The target was a YlbF family regulator from Phycisphaerae, possibly a single domain of the full protein. Its site comprised a helical surface, with hydrophobic side chains set among polar and charged ones, and an extended C-terminal segment. The binder was a nanobody (VHH), and both chains are numbered sequentially, not by an antibody scheme. All structures and binding effects described here were computed, not measured.

Target sequence: MPEESTLLSESKKLGTIIAQQPAVQNYRTLARQLDLDIGAKNLLQQFEQAMELVAMKEASMQPIEIAEKQKIEAIQQSVAMHPLLKKLLTAQVEYMDLMQTVQEAINSGVTGNATPAVEAKPESKLII

Starting nanobody: QVKLQESGGGLVQPGGSLRLSCASSVPLSYSFLNGWYRQAPGKQRELVAGILGPSDTDYADSVKGRFTISRDDAKNTVFLQMNSLTTEDTAVYYCNALKLGKSLNSLYWGQGTQVTVSS

Predicted structure:
Amino acid sequence: MPEESTLLSESKKLGTIIAQQPAVQNYRTLARQLDLDIGAKNLLQQFEQAMELVAMKEASMQPIEIAEKQKIEAIQQSVAMHPLLKKLLTAQVEYMDLMQTVQEAINSGVTGNATPAVEAKPESKLII
Amino acid sequence: QVKLQESGGGLVQPGGSLRLSCASSVPLSYSFLNGWYRQAPGKQRELVAGILGPSDTDYADSVKGRFTISRDDAKNTVFLQMNSLTTEDTAVYYCNALKLGKSLNSLYWGQGTQVTVSS
């Protein structure tokens, strides 16, 4: 359908504009560097595993032990001291903020700008 | 889900101080990066200060030396101490938290608190 083809072509143009934003370029560059940094990936994996344990204990109404809290805090400290991870997480916030702003603009166009922007802040999910 | 609630905003004279609080519904150790952003009328939301882990801080150039971000893990609260305020600091201030998940990261925002610097 011509209207469907126009929708897709305009969507690709938007994607091109988004890709040129400094926040997107910075985040993608750091994400590619992460793929090459086994130590950084292992550290993030350790944190993910620790948070998975916390989630399981909370779901089963079991308390988080002091040793488990200390392990999480130690991993968080190690992430904060890692130069690549520090930059990556900071860049991810800027990227996610940009994408939320883009989504809000799209929503405004869909609804005819009927919803106040301050009410349209749902949680964002991104895949790293 | 993480819920964030800002408080401590208000009206203050130039040269004055305010302390903003951001209460978290979960321990701060569950977040990697907590931050304060602000949005002035007609402007885009901008980073003011961030804290990564317990003590690694970063600041926008416009607030360095005047603002201090900190956290109190026992209270699950992130603070922004704002000194030497000017009218250019007038904005809605938002706190946020980046939580690392298994395969998805989540960015949570507070509702915002108004800071108005006026004589």
């Amino acid at each position: 359908m011509p209207e469907e083809s126009t929708l897709l072509s305009e969507s690709k143009k938007l994607g091109t504009i988004i890709a040129q934003q400094p926040a997107v370029q910075n985040y993608r560059t750091l994400a590619r560097q992460l793929d090459l940094d086994i130590g950084a990936k292992n550290l993030l994996q350790q944190f993910e595993q620790a948070m998975e344990l916390v989630a399981m204990k909370e779901a089963s109404m079991q308390p988080i032990e002091i040793a488990e809290k200390q392990k999480i805090e130690a991993i968080q400290q190690s992430v904060a001291m890692h130069p690549l991870l520090k930059k990556l997480l900071t860049a991810q916030v800027e990227y996610m903020d940009l994408m939320q702003t883009v989504q809000e603009a799209i929503n405004s166009g869909v609804t005819g700008n009927a919803t106040p922007a301050v009410e349209a802040k749902p949680e964002s999910k991104l895949i790293i | 889900q993480v819920k964030l609630q800002e408080s401590g905003g208000g009206l203050v004279q130039p040269g004055g101080s305010l302390r903003l609080s951001c209460a978290s519904s979960v321990p701060l150790s569950y977040s990697f990066l907590n931050g304060w952003y602000r949005q002035a009328p007609g402007k885009q939301r901008e980073l003011v200060a961030g804290i990564l882990g317990p003590s690694d801080t970063d600041y926008a150039d416009s607030v360095k030396g005047r603002f201090t971000i900190s956290r109190d893990d026992a209270k699950n609260t992130v603070f922004l101490q704002m000194n030497s305020l000017t009218t250019e600091d007038t904005a809605v201030y938002y706190c946020n938290a980046l939580k690392l998940g298994k395969s998805l990261n989540s960015l949570y925002w507070g509702q915002g608190t108004q800071v108005t610097v006026s004589s």

The first variant combined S31D in CDR1 with L98P in CDR3. Ser31 had made a backbone hydrogen bond with target Gln76, and Leu98 had rested against target Leu89 and Val93. The pair came out far behind the starting design in the prediction and was dropped. No reliable binding mode emerged, and the effects of the two mutations could not be separated.

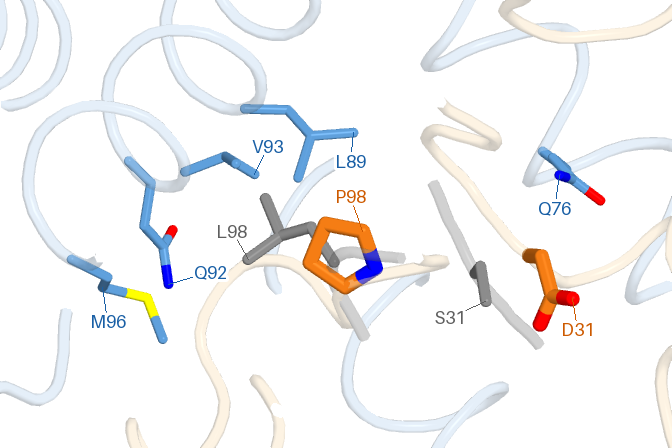
S31D and L98P near target Gln76, Leu89 and Val93, with old side chains in gray, new ones in orange and target residues in blue. Only one of the repeated predictions is pictured each time, with dashes for its possible hydrogen bonds; the text follows the consensus of the predictions, so the two can differ.

Y108F removed the hydroxyl from a CDR3 tyrosine that lay against target Glu123. The predicted effect was neutral, and the starting sequence remained the working design. Phe108 kept no consistent contact, and binder Ser29 lost its backbone hydrogen bond with target Gln76, suggesting that neither interaction was decisive.

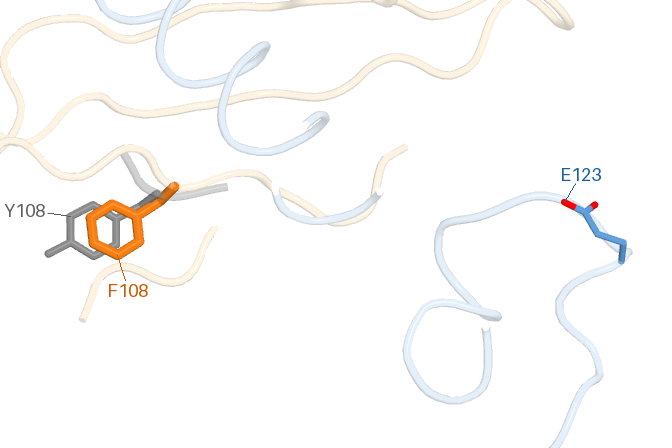
Y108F beside target Glu123.

L33D in CDR1 was paired with G53P in CDR2. Leu33 had covered target Leu89, Thr90 and Val93, whereas Gly53 had only grazed target Gln76. This variant underperformed in silico and was set aside. The nanobody could not be placed with confidence; a charge on a largely nonpolar patch, a constrained CDR2 backbone, or both may have been responsible.

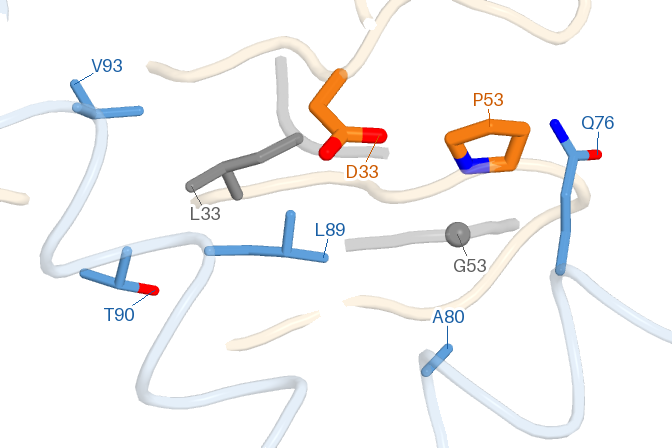
L33D and G53P with target Gln76, Ala80, Leu89, Thr90 and Val93.

F32L changed a CDR1 residue whose ring sat among target Phe47, Gln76, Val79 and Leu89. The mutation was predicted to stabilize the complex and entered the working design. Leu32 retained the contacts with Phe47, Gln76 and Leu89. No added contact explained the gain, although a smaller, more flexible hydrophobic side chain may have fitted more easily between the helices.

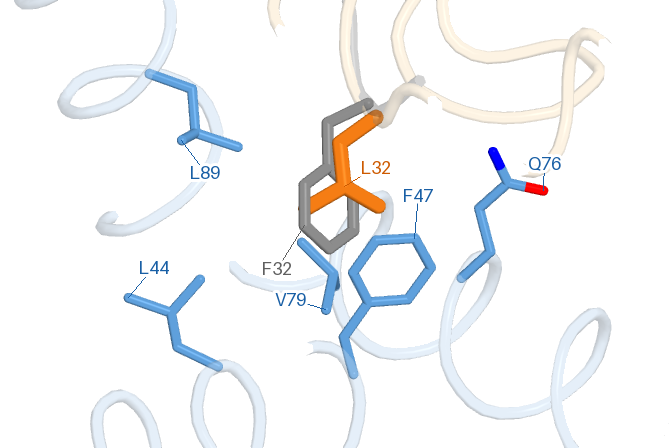
F32L among target Phe47, Gln76, Val79 and Leu89.

Nearby, Y30D replaced a tyrosine that contacted target Met51, Val54 and Glu58 and hydrogen-bonded to the glutamate. The predicted effect was negative, so tyrosine stayed. Asp30 gave up the nonpolar contacts and put a negative charge near Glu58, while binder Ser31 lost its backbone hydrogen bond with target Gln76. Lost packing and charge repulsion probably both contributed.

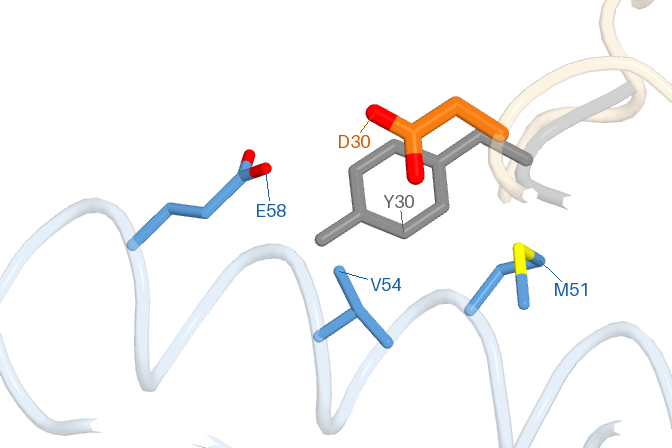
Y30D facing target Met51, Val54 and Glu58.

L107Y altered a CDR3 residue that touched both parts of the site, lying against target Val93 and Met96 while its backbone bonded to that of target Ser124. The variant underperformed by a wide margin in silico and was discarded. Tyr107 kept only Met96, and the nanobody shifted. Binder Leu98, Lys99 and Leu100 gained contacts with target Gln92, Met51 and Leu89, respectively, but framework Tyr37 lost its hold on target Val93 and Glu94. The ring was probably too bulky for the original arrangement.

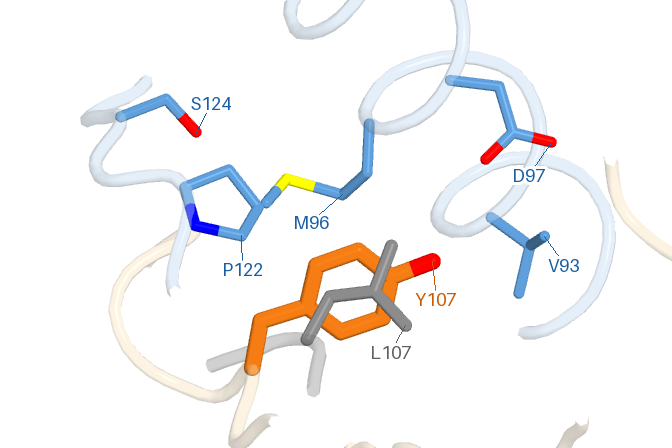
L107Y with target Val93, Met96 and Ser124.

Another variant joined D58Y, at a CDR2 position without a consistent target contact, to L107I, at the leucine linking target Val93, Met96 and Ser124. It came out behind in the prediction and was not kept. Tyr58 reached target Thr90, and Ile107 preserved the hydrophobic contacts but not the backbone bond to Ser124. Both replacements of Leu107 thus lost that bond, hinting that it mattered, although a cost from D58Y could not be excluded.

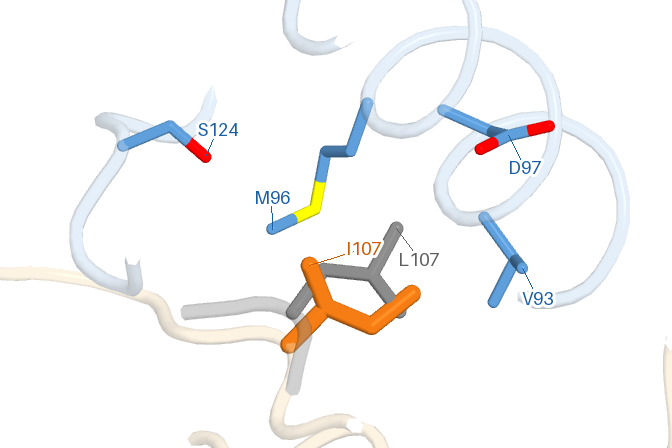
L107I with target Val93, Met96 and Ser124.

G53N added a side chain to the CDR2 glycine that skirted target Gln76. It was predicted to destabilize the complex, and glycine was retained. Asn53 made only marginal contact with target Ala80, which did not explain the result. The loop may need the small size or backbone freedom of glycine, an idea also compatible with the earlier G53P variant.

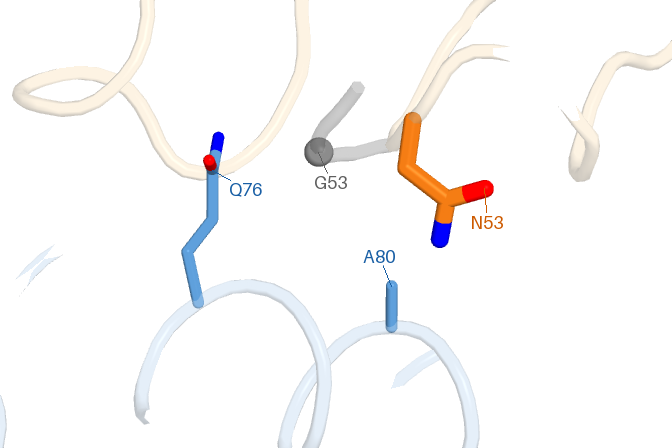
G53N near target Gln76 and Ala80.

L98P was then made alone, at a leucine that contacted target Leu89, Val93 and Met96 in the working design. The predicted effect was strongly negative, and the mutation was rejected. Again no dependable complex was obtained, so this mutation could have sufficed to explain the first variant. Proline has less hydrophobic reach than leucine and lacks a backbone NH, and it may have distorted the base of CDR3.

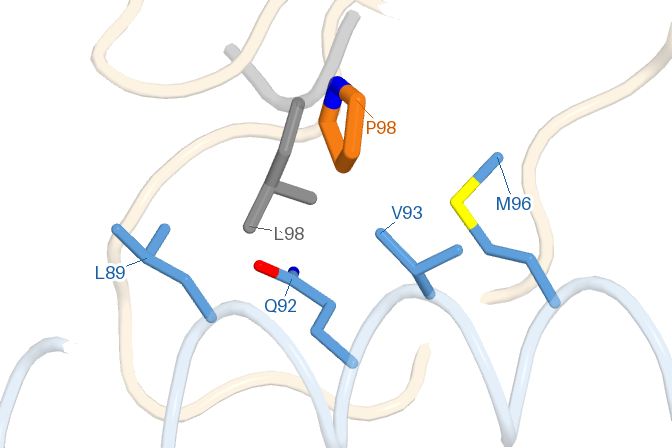
L98P opposite target Leu89, Gln92, Val93 and Met96.

N105R and S106V changed adjacent CDR3 residues. Asn105 had touched and hydrogen-bonded to target Gln92, while Ser106 had only brushed target Met96, Glu123, Ser124 and Lys125. The variant outperformed the working design in silico, and both mutations were carried forward. Arg105 kept the Gln92 interactions, formed a salt bridge with target Glu48, lay against target Met96 and Ile128, and paired its backbone with target Leu126. Val106 packed against Glu123 and Lys125. Binder Leu104 lost contact with Lys125, but binder Ser103 gained a backbone bond with Ile128. Charge complementarity and closer pairing with the C-terminal strand, suited to valine's preference for extended backbones, were plausible causes, but neither mutation was tested alone.

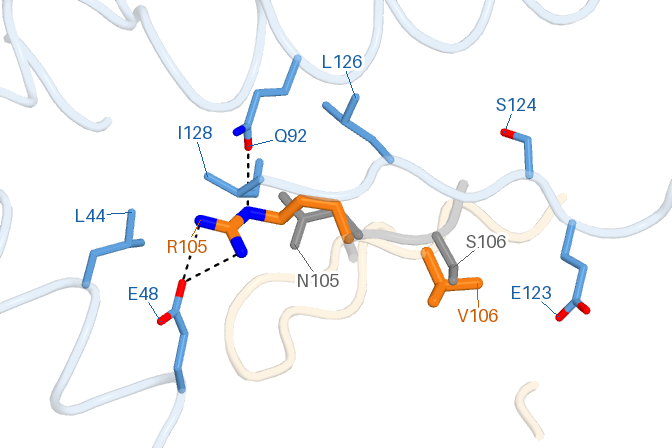
N105R and S106V with target Glu48, Gln92, Glu123, Leu126 and Ile128.

L100F enlarged a CDR3 side chain that met target Phe47 and Glu48. The variant came out level in the prediction and was not adopted. Phe100 additionally reached target Leu44 and Leu89, but binder Leu98 lost contact with Leu89, and binder Trp109 lost its hydrogen bond to target Gln100. These gains and losses may have cancelled.

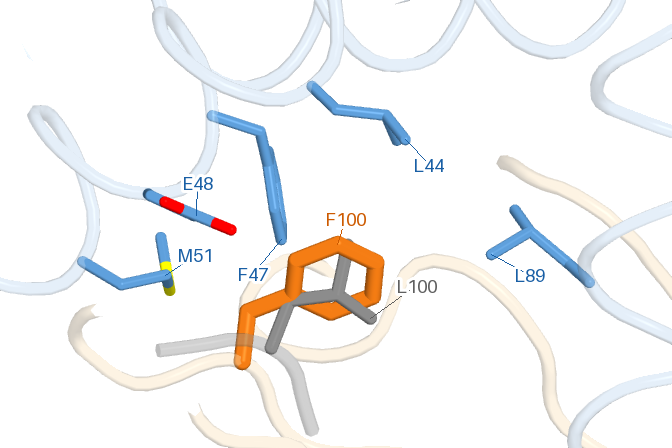
L100F among target Leu44, Phe47, Glu48 and Leu89.

S103T was combined with Y108F in CDR3, where Ser103 had paired with the backbone of target Ile128 and Tyr108 had leaned on target Glu123. Together they were predicted to destabilize the complex, and neither was kept. Both interactions nevertheless survived. Binder Arg105 lost contact with target Met96, while binder Leu28, Tyr30 and Leu98 gained interactions with target Gln76, Ile72 and Met96, respectively. The contacts offered no clear explanation. The earlier neutrality of Y108F pointed toward the threonine, but that result came from a different background.

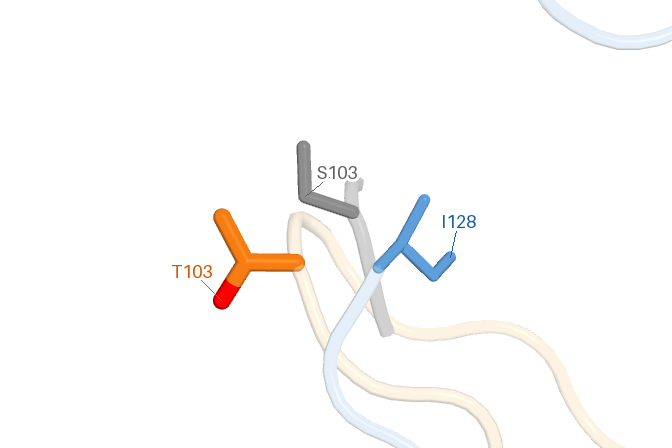
S103T beside target Ile128.

Y30F removed the hydroxyl from the CDR1 tyrosine, which now rested on target Met51 and Val54 without bonding to target Glu58. Predicted binding was essentially unchanged, and Tyr30 stayed. Phe30 kept both contacts and also reached target Ile72. Taken with Y30D, this suggested that the ring mattered more than its hydroxyl.

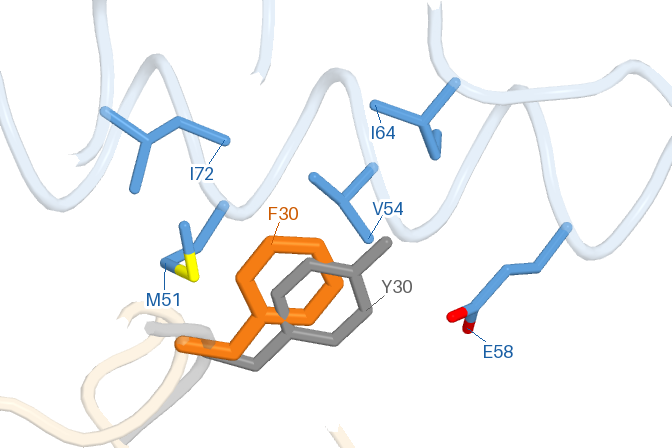
Y30F with target Met51, Val54, Glu58 and Ile72.

S103L put a hydrophobic side chain on the CDR3 residue whose backbone bonded to target Ile128. The mutation underperformed in silico and was dropped. The bond persisted and binder Leu98 gained contact with target Met96, so the contacts did not account for the decline. Leu103 found no packing partner on the target and may have been unfavorably exposed or poorly suited to the loop's shape.

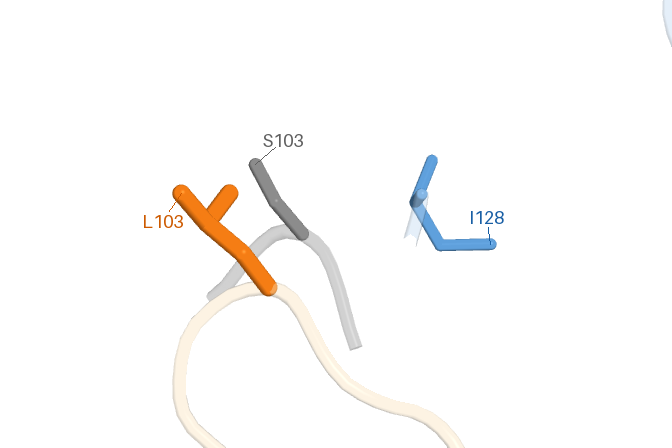
S103L beside target Ile128.

In CDR2, L52I moved the branch point of a side chain lying against target Val79, Ala80 and Lys86. The variant was neither ahead nor behind in the prediction, and leucine was retained. Ile52 kept Ala80 and Lys86 but not Val79, suggesting some tolerance of side-chain shape here.

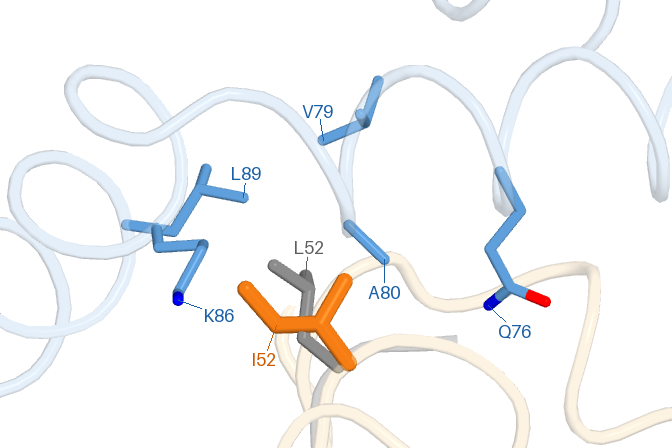
L52I facing target Val79, Ala80 and Lys86.

L28I in CDR1 accompanied S103D in CDR3. Leu28 had made only glancing contact with target Gln76, and Ser103 had supplied the backbone bond to target Ile128. The predicted effect was negligible, leaving the working design unchanged. Ile28 had no persistent target contact, and Asp103 maintained the bond. Unless the mutations offset each other, position 103 appeared to accept a small polar residue more readily than leucine or the β-branched threonine.

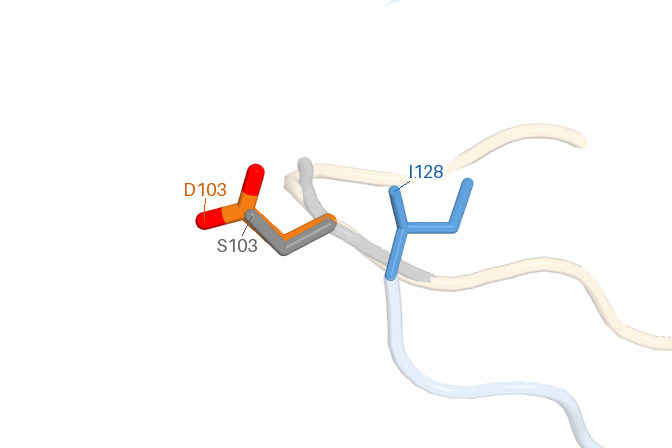
S103D beside target Ile128.

Y30R and S31P altered neighboring CDR1 residues, the first resting on target Met51 and Val54 and the second making a backbone hydrogen bond with target Gln76. The variant fell far behind in the prediction and was discarded. No credible binding mode was found. Arginine may have suited the nonpolar patch poorly, and proline may have disturbed the backbone facing Gln76, but their contributions were not resolved.

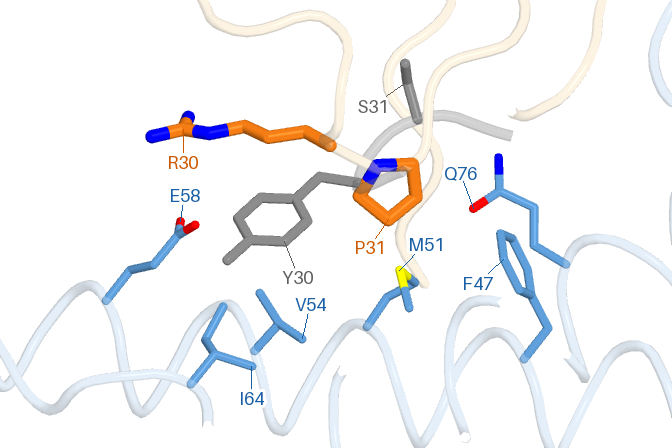
Y30R and S31P with target Met51, Val54, Glu58 and Gln76.

The best design overall carried F32L, N105R and S106V. It came out far ahead of the starting nanobody in the prediction, with moderate confidence in its modelled interface.

Final nanobody: QVKLQESGGGLVQPGGSLRLSCASSVPLSYSLLNGWYRQAPGKQRELVAGILGPSDTDYADSVKGRFTISRDDAKNTVFLQMNSLTTEDTAVYYCNALKLGKSLRVLYWGQGTQVTVSS

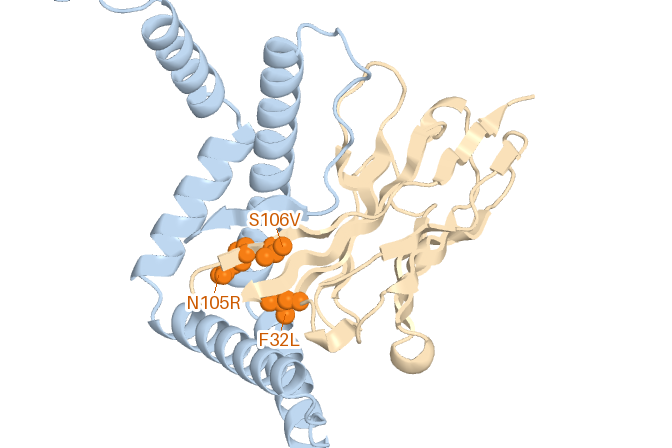
The final complex, with the target in pale blue, the nanobody in pale orange and the side chains that differ from the start as orange spheres.

Overall, the predictions favored a binder that covered the target's helices with moderately sized hydrophobic side chains. Binder Leu32, Leu33, Leu98, Leu100 and Leu107 together engaged target Phe47, Leu89, Val93 and Met96. Leucine was preferred over the aromatic residues tried at binder positions 32 and 107, whereas position 100 tolerated phenylalanine and position 52 isoleucine. Binder position 30 favored an aromatic ring against target Met51 and Val54.

Around this core, the favored design paired its CDR3 backbone with the target's C-terminal strand through positions 103, 105 and 107. It had a small polar residue at 103, and arginine and valine together at 105 and 106, the arginine reaching target Glu48. Binder Tyr37, Arg45, Asp56 and Trp109 added polar links to target Glu94, Asp97, Lys86 and Gln100, respectively, though none was varied. On the binder, the predictions argued against proline at 98, aspartate at 30, tyrosine at 107, leucine at 103 and replacement of Gly53. Aspartate at 33, proline at 31, threonine at 103 and isoleucine at 107 were also suspect, but only on the evidence of paired mutations.